The starting design is an 87-residue minibinder that lays its first and third helices against the plasmid maintenance system killer protein from Bacteroidota. Every structure here is computed, and the effect of each sequence change is inferred from the predicted interface rather than measured.

The target, possibly one domain of the full protein: MIVSFKHKGLQEYWERGIASKLPADQRNKIRLVLDTLHDVNFLPQDLLPFKNWRVHQLSGNYEGYWSVTVKENWRIIFRFENGNILNLNFLDYH

The starting binder: SEKAIIEGVFKMVVNIMEIVEDYDDKRRKGLLSKKQKREVLQEIKDKIGNVEKELMKNKGRLSKEAFGYFQRLLKILNRMHRSEAAD

Modelled complex:
């Protein structure tokens, strides 16, 4: 289940439905990703239907994080521990 | 077998998601007429209905965990379709 956020815009969207800090053309995809992550029990297995999400683990400074592609360079990243989704962040990688 | 049922329903969900992603890409690029949007949204709705039918047909042959997983996926798919249809 979703437990915590690093990105304030994601938190406002999840908790209050306020999407003003999120790119307008990505809001539907972001909502779909968050709703799906809330029900995840096992990674990467539970996200395999979402092939374009390119779910994978990160390394180095992001050891213990997972990444999901929203659009092009935009990623939702998070820690996954015992079925809990932690430190949700939304990043533009170039 | 339970495994065969899970794999079959999973593939049906993957197919729906491929259609949704293609639809979203084309809509963002302005490549769809009003008629084309309606047709794709109807196809998505019909395919979600087929997943639900297949899931319910096989309810007694699935574990509670597997059935619950696909019910959560159906909830997300239906929400996504309603959001797309409201645009």
């Amino acid at each position: 289940m979703i437990v915590s956020f690093k990105h304030k815009g994601l938190q406002e969207y999840w908790e209050r439905g306020i999407a003003s800090k999120l790119p307008a053309d990505q809001r539907n995809k972001i909502r779909l990703v968050l709703d799906t992550l809330h029900d995840v029990n096992f990674l990467p297995q539970d996200l395999l239907p979402f092939k374009n999400w390119r779910v994978h683990q990160l390394s180095g400074n992001y050891e213990g994080y997972w990444s999901v592609t929203v659009k092009e360079n935009w990623r939702i990243i998070f820690r996954f521990e015992n079925g809990n989704i932690l430190n949700l962040n939304f990043l533009d990688y170039h | 077998s339970e495994k065969a049922i899970i794999e079959g329903v999973f593939k049906m969900v993957v197919n729906i998601m491929e259609i949704v992603e293609d639809y979203d890409d084309k809509r963002r690029k302005g490549l769809l007429s009003k008629k084309q949007k309606r047709e794709v949204l109807q196809e998505i709705k019909d395919k979600i209905g087929n997943v639900e039918k297949e899931l319910m047909k096989n309810k007694g042959r699935l574990s509670k965990e597997a059935f619950g997983y696909f019910q959560r996926l159906l909830k997300i798919l239906n929400r996504m379709h309603r959001s797309e249809a409201a645009d």

On the binder's first helix, Phe10, Val14 and Met17 cover a hydrophobic target loop made of Leu48, Pro49 and Phe50. Binder Glu21 forms a salt bridge with target Lys29. From the third helix, Tyr69, Leu73, Ile76 and Met80 rest against target Asp46, Phe50, Thr36 and Leu32 respectively, while binder Arg79 pairs with target Asp35.

The first variant makes two replacements in the binder, Arg28 to Thr and Asp87 to Gln. Arg28 sits near another positive charge, target Lys71, and Asp87, at the chain's end, grazes target Asn28. Their predicted effect is to strengthen binding greatly, so this variant becomes the incumbent, the best design so far and the base for further changes. Thr28 lies against target Asp25 and hydrogen bonds to target Asn28, while Gln87 remains peripheral. Binder Glu21 also gains a hydrogen bond to target Trp53. Trading repulsion for a short polar contact is a plausible explanation, though neither replacement is tested alone.

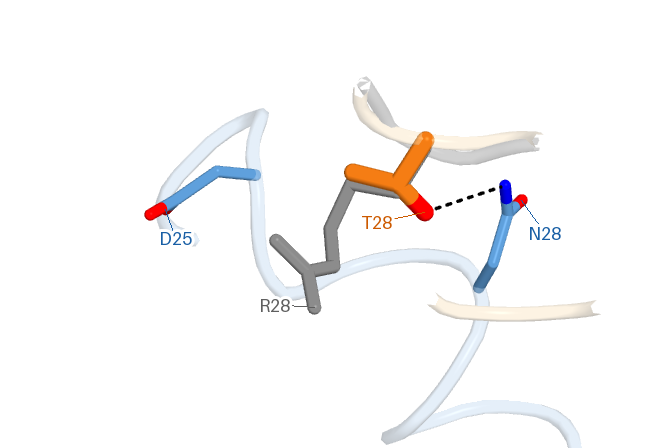
Arg28 to Thr near target Asp25 and Asn28, with the old binder laid onto the new pose, the old side chain gray, the new one orange and target residues blue. Here and below, any dashes link polar atoms that lie close in one sampled model; the text counts only contacts that most of the models share.

Next comes Arg27 to Val, on the first helix, where the arginine only brushes target Asn28. The valine form is predicted to grip the target more tightly, and it is kept. Val27 hardly meets the target either, but binder Glu84 gains a salt bridge to target Arg31. The benefit may be indirect, since the local contacts do not explain it.

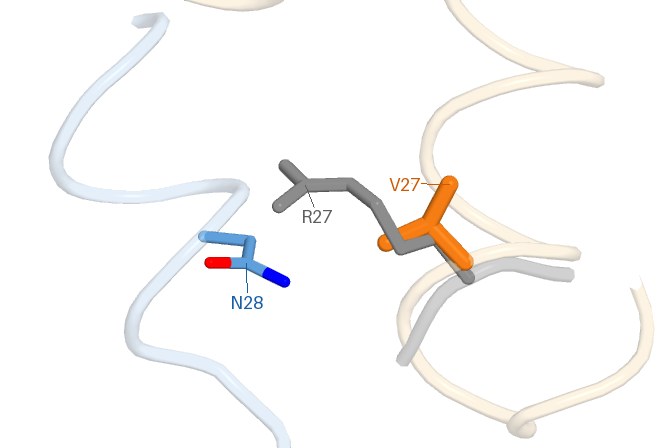
Arg27 to Val beside target Asn28.

Met17 to Val changes a first-helix residue that leans on target Phe50. Under this variant, interaction with the target is expected to be favoured, and it becomes the incumbent. Val17 touches both Pro49 and Phe50 of the target, although binder Glu21 loses a hydrogen bond to target Asn52. A compact, branched side chain probably fits this loop better than a long, flexible one.

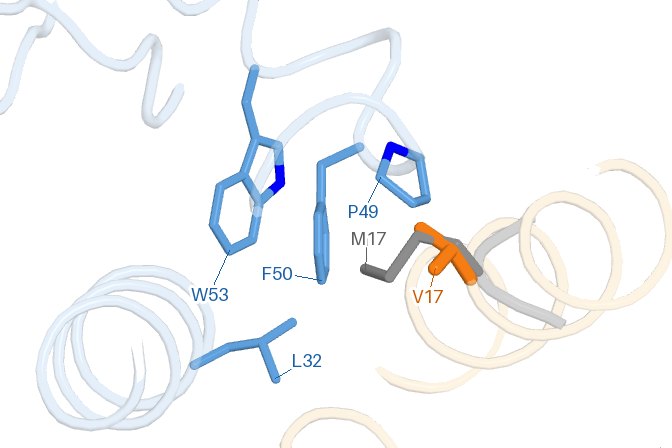
Met17 to Val among target Leu32, Pro49, Phe50 and Trp53.

Asp24 to Val and Met80 to Ile arrive together. Asp24, on the first helix, touches target Asn28 and pairs with target Arg31; Met80, on the third, meets target Leu32 and Phe50. What the pair does to modelled binding is strengthen it, and both are carried forward. Val24 gives up the salt bridge but stays against Asn28, and Ile80 keeps the methionine's partners. Target Arg31 now hydrogen bonds to binder Gln87 instead of Ser83, and binder Ile76 and Arg79 gain contacts. The helices may settle more snugly, but the credit cannot be divided.

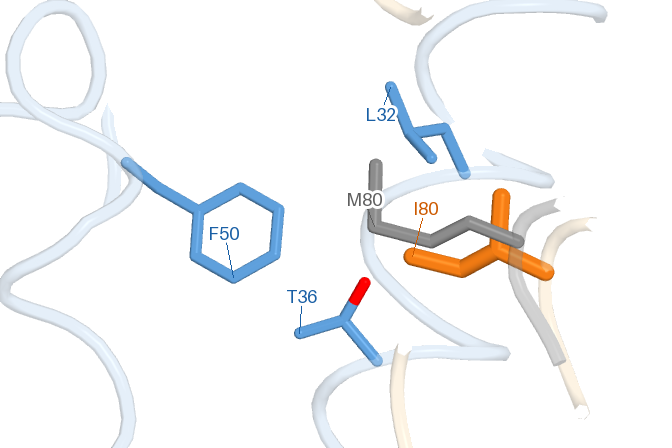
Met80 to Ile with target Leu32, Thr36 and Phe50.

Another variant combines Val14 to Trp with Ile76 to Lys. Val14 sits against target Pro49 and Lys51, and Ile76 against target Thr36, Asp39 and Phe50. This form is predicted to hold the target less tightly, so the incumbent stays. Trp14 loses Pro49. Lys76 finds a salt bridge to target Asp46 and a hydrogen bond to the backbone of Asp39, but leaves Thr36 and Phe50. The new polar contacts seem not to repay the lost packing, though either replacement could be responsible.

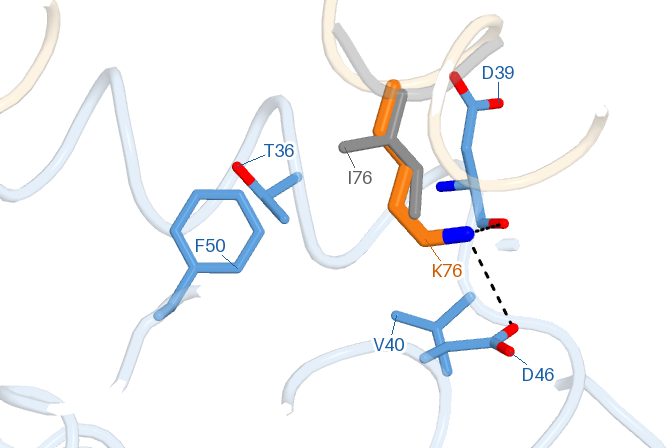
Ile76 to Lys among target Thr36, Asp39, Val40, Asp46 and Phe50.

Val24 to Leu is paired with Gln87 to Tyr. Val24 touches target Asn28, and Gln87 hydrogen bonds to target Arg31. The computed interaction is essentially unaffected, and neither is kept. Leu24 extends to target Leu32, while Tyr87 lies against Arg31 and hydrogen bonds to target Tyr13 instead. These may simply be arrangements of similar worth.

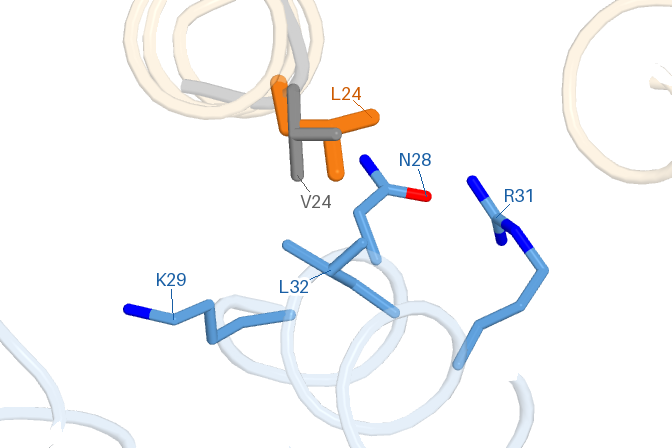
Val24 to Leu near target Asn28, Lys29, Arg31 and Leu32.

Val14 to Leu enlarges the first-helix side chain that meets target Pro49 and Lys51. Its predicted effect is to leave binding about as it is, so valine stays. Leucine has the same partners, suggesting that its extra carbon finds little more to cover.

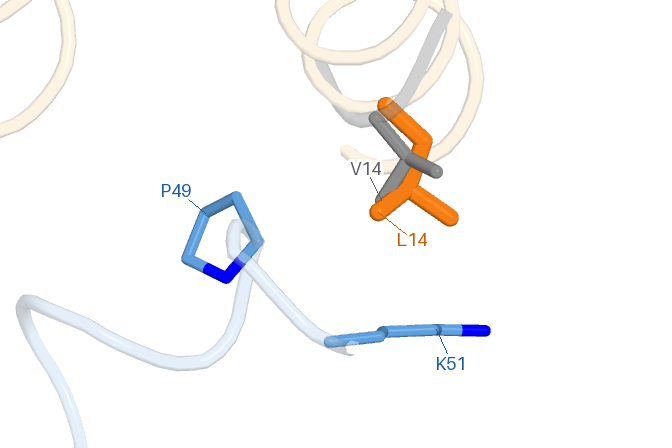
Val14 to Leu against target Pro49 and Lys51.

Val14 to Met puts a flexible, unbranched chain at the same spot beside target Pro49 and Lys51. The methionine form is expected to grip about as tightly, and the incumbent stands. Both contacts persist. The position appears to tolerate medium-sized hydrophobic residues, which retain the proline contact that the tryptophan variant loses.

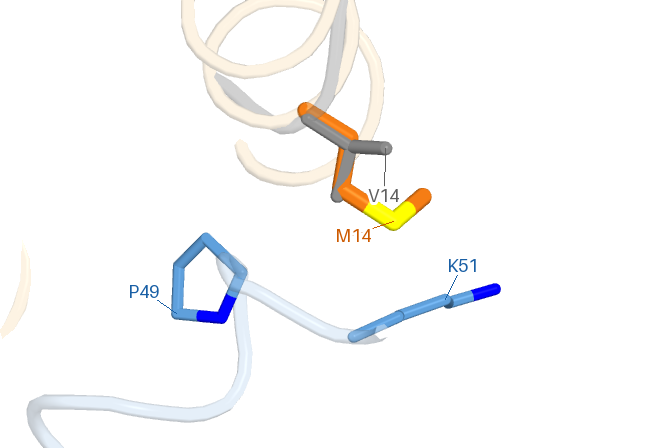
Val14 to Met against target Pro49 and Lys51.

On the third helix, Tyr69 to Met comes with Leu73 to Phe. Tyr69 lies against target Gln45 and hydrogen bonds to its backbone, while Leu73 meets target Asp46 and Pro49. Under this variant, the predicted interaction is little changed, and it is set aside. Met69 has no lasting contact with the target, and Phe73 keeps the leucine's partners. The tyrosine's hydrogen bond looks dispensable, unless the new ring compensates for it.

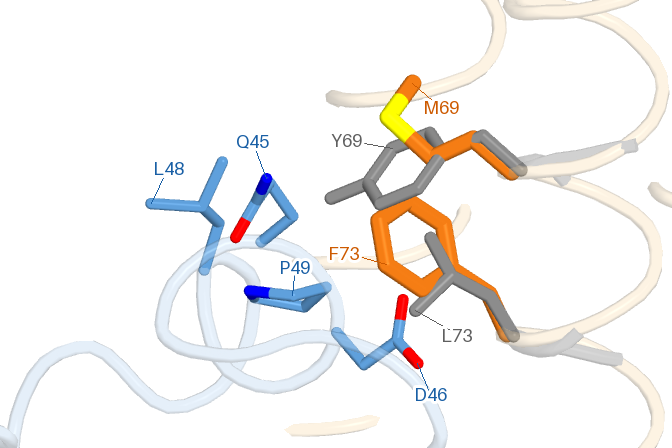
Leu73 to Phe and Tyr69 to Met with target Gln45, Asp46, Leu48 and Pro49.

Leu73 to Phe appears again, now with Phe10 to Met. In the incumbent, Phe10 covers target Leu48 and Pro49, and Leu73 touches target Asp46 and Pro49. Together they leave modelled binding roughly where it is, and neither is adopted. Met10 only skims Pro49. Phe73 meets Pro49 and target Phe50, while binder Ile76 loses Phe50. Packing around the loop seems to be redistributed without net benefit.

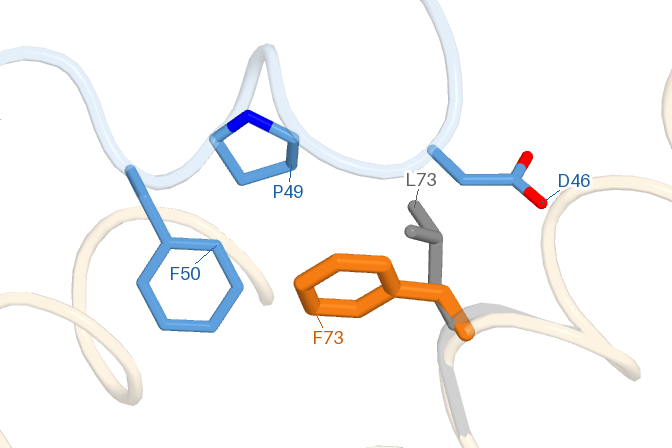
Leu73 to Phe beside target Asp46, Pro49 and Phe50.

Glu21 to Asp and Val24 to Ile both fall on the first helix. Glu21 pairs with target Lys29 and hydrogen bonds to target Trp53, and Val24 rests on target Asn28. This form is predicted to hold on about as firmly, so the incumbent remains. The shorter Asp21 keeps the hydrogen bond but loses the salt bridge, while Ile24 spreads onto target Lys29 and Leu32. A loss and a gain may cancel, or both may be small.

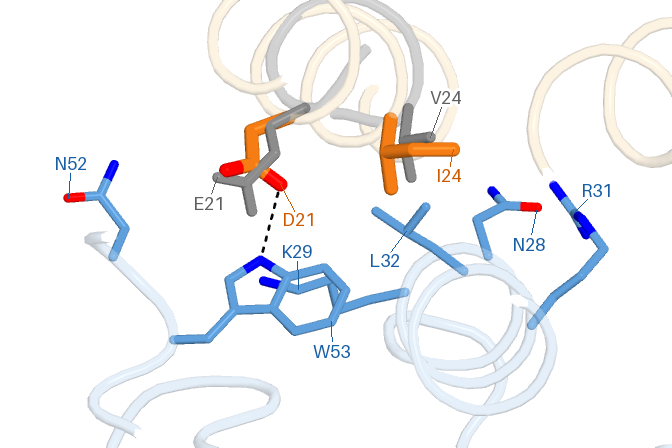
Glu21 to Asp and Val24 to Ile near target Asn28, Lys29, Leu32 and Trp53.

Arg72 to Leu and Ile76 to Arg move a positive charge one turn along the third helix. Arg72 lies against target Asn41 and Phe42 and pairs with target Asp46; Ile76 meets target Thr36, Asp39 and Phe50. Here the interaction is expected to be disfavoured, and the variant is dropped. Leu72 scarcely reaches Asn41. Arg76 takes over the Asp46 salt bridge but, like lysine earlier, leaves Thr36 and Phe50. This suggests that a long, charged side chain suits position 76 poorly, although both variants carry a second replacement that also loses contacts.

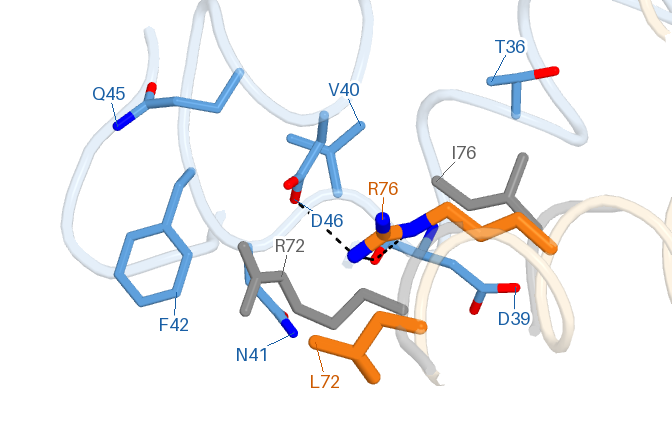
Ile76 to Arg and Arg72 to Leu with target Thr36, Asp39, Asn41, Phe42 and Asp46.

Val20 to Ile, on the first helix, is joined by Ser83 to Asn, on the third. Val20 touches target Leu32, and Ser83 hydrogen bonds to target Asp35. These do little to predicted binding and are not kept. Both interactions survive, and Asn83 adds packing against Asp35, while binder Arg79 loses target His38. The slightly larger residues probably do much the same jobs.

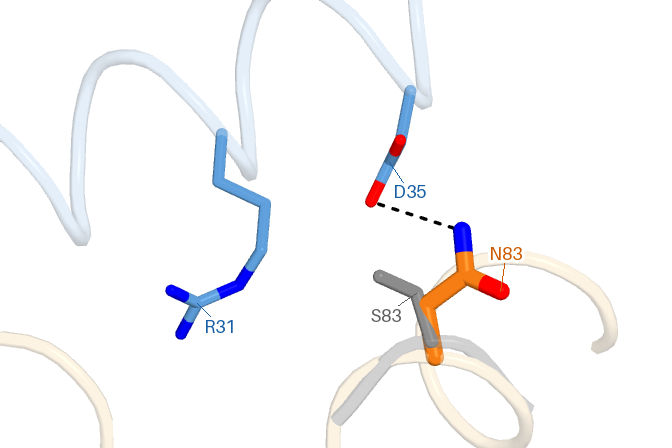
Ser83 to Asn beside target Arg31 and Asp35.

Phe10 to Met returns with Glu84 to Met. Phe10 sits over target Leu48 and Pro49, and Glu84, late in the third helix, forms a salt bridge with target Arg31. The modelled grip is about as tight as before, and the incumbent holds. Met10 keeps only Pro49, Met84 makes no stable contact, and binder Gln87 loses its hydrogen bond to Arg31. Binder Val24 gains target Lys29, but the contacts do not readily explain why the losses cost so little.

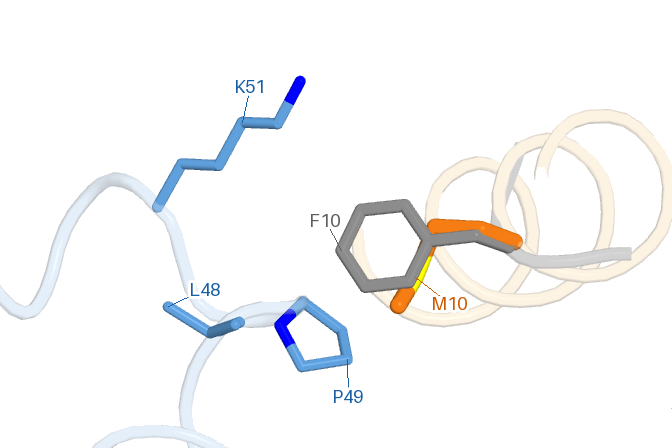
Phe10 to Met near target Leu48, Pro49 and Lys51.

His81 to Tyr alters a third-helix residue with no consistent target contact. Under this variant, the computed interaction is about the same, so histidine stays. The tyrosine does not engage the target either, which likely accounts for the result.

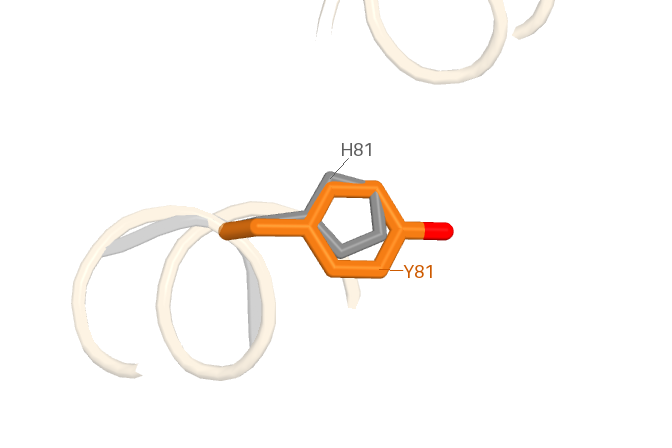
His81 to Tyr, with no target residue close enough to be drawn.

Arg79 to Glu reverses a charge on the third helix, where the arginine lies along target Asp35, His38 and Asp39 and forms a salt bridge with Asp39. The predicted effect is to leave binding much as it is, and arginine is retained. Glu79 touches Asp39 despite their matching charges, and binder Lys75 loses its contact there. The contacts would suggest a penalty; perhaps surrounding water softens the repulsion.

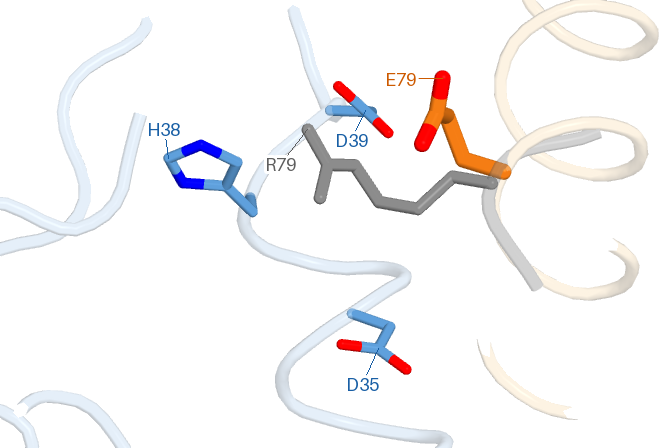
Arg79 to Glu with target Asp35, His38 and Asp39.

The best design overall carries Asp24 to Val, Arg27 to Val, Arg28 to Thr, Met17 to Val, Met80 to Ile and Asp87 to Gln. It is predicted to bind far better than the start, and its interface is modelled with confidence.

Its sequence: SEKAIIEGVFKMVVNIVEIVEDYVDKVTKGLLSKKQKREVLQEIKDKIGNVEKELMKNKGRLSKEAFGYFQRLLKILNRIHRSEAAQ

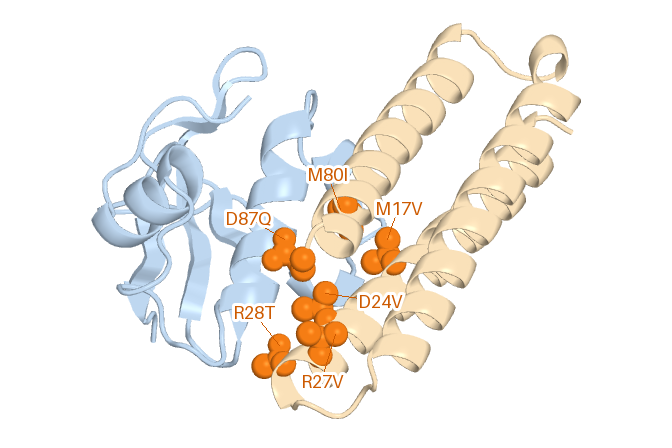
The whole final complex, with the target pale blue, the binder pale orange and side chains that differ from the start as orange spheres.

The predictions favour a binder that covers target Leu32, Pro49 and Phe50 with compact hydrophobic side chains. Binder Val17 has the most direct support, with Val14, Val20, Leu73, Ile76 and Ile80 completing the surface. Extra bulk brings no evident gain: position 14 accepts leucine or methionine, and variants with isoleucine at 20 or phenylalanine at 73 merely break even. Near target Asp25 and Asn28, the preferred designs have small, uncharged residues, with valine at binder positions 24 and 27 and a hydrogen-bonding threonine at 28, though only Val27 is tested alone.

Around that surface, binder Glu21, Arg72, Arg79 and Glu84 meet opposite charges on the target. Variants lacking the salt bridge at 21, 79 or 84 fare about as well, so those pairings appear negotiable. What the predictions advise against is a positive charge at 28 near target Lys71, and combinations that put lysine or arginine at 76 alongside tryptophan at 14 or the loss of Arg72. Those cautions come from paired replacements, but they suggest keeping the hydrophobic packing intact even when a new salt bridge is on offer.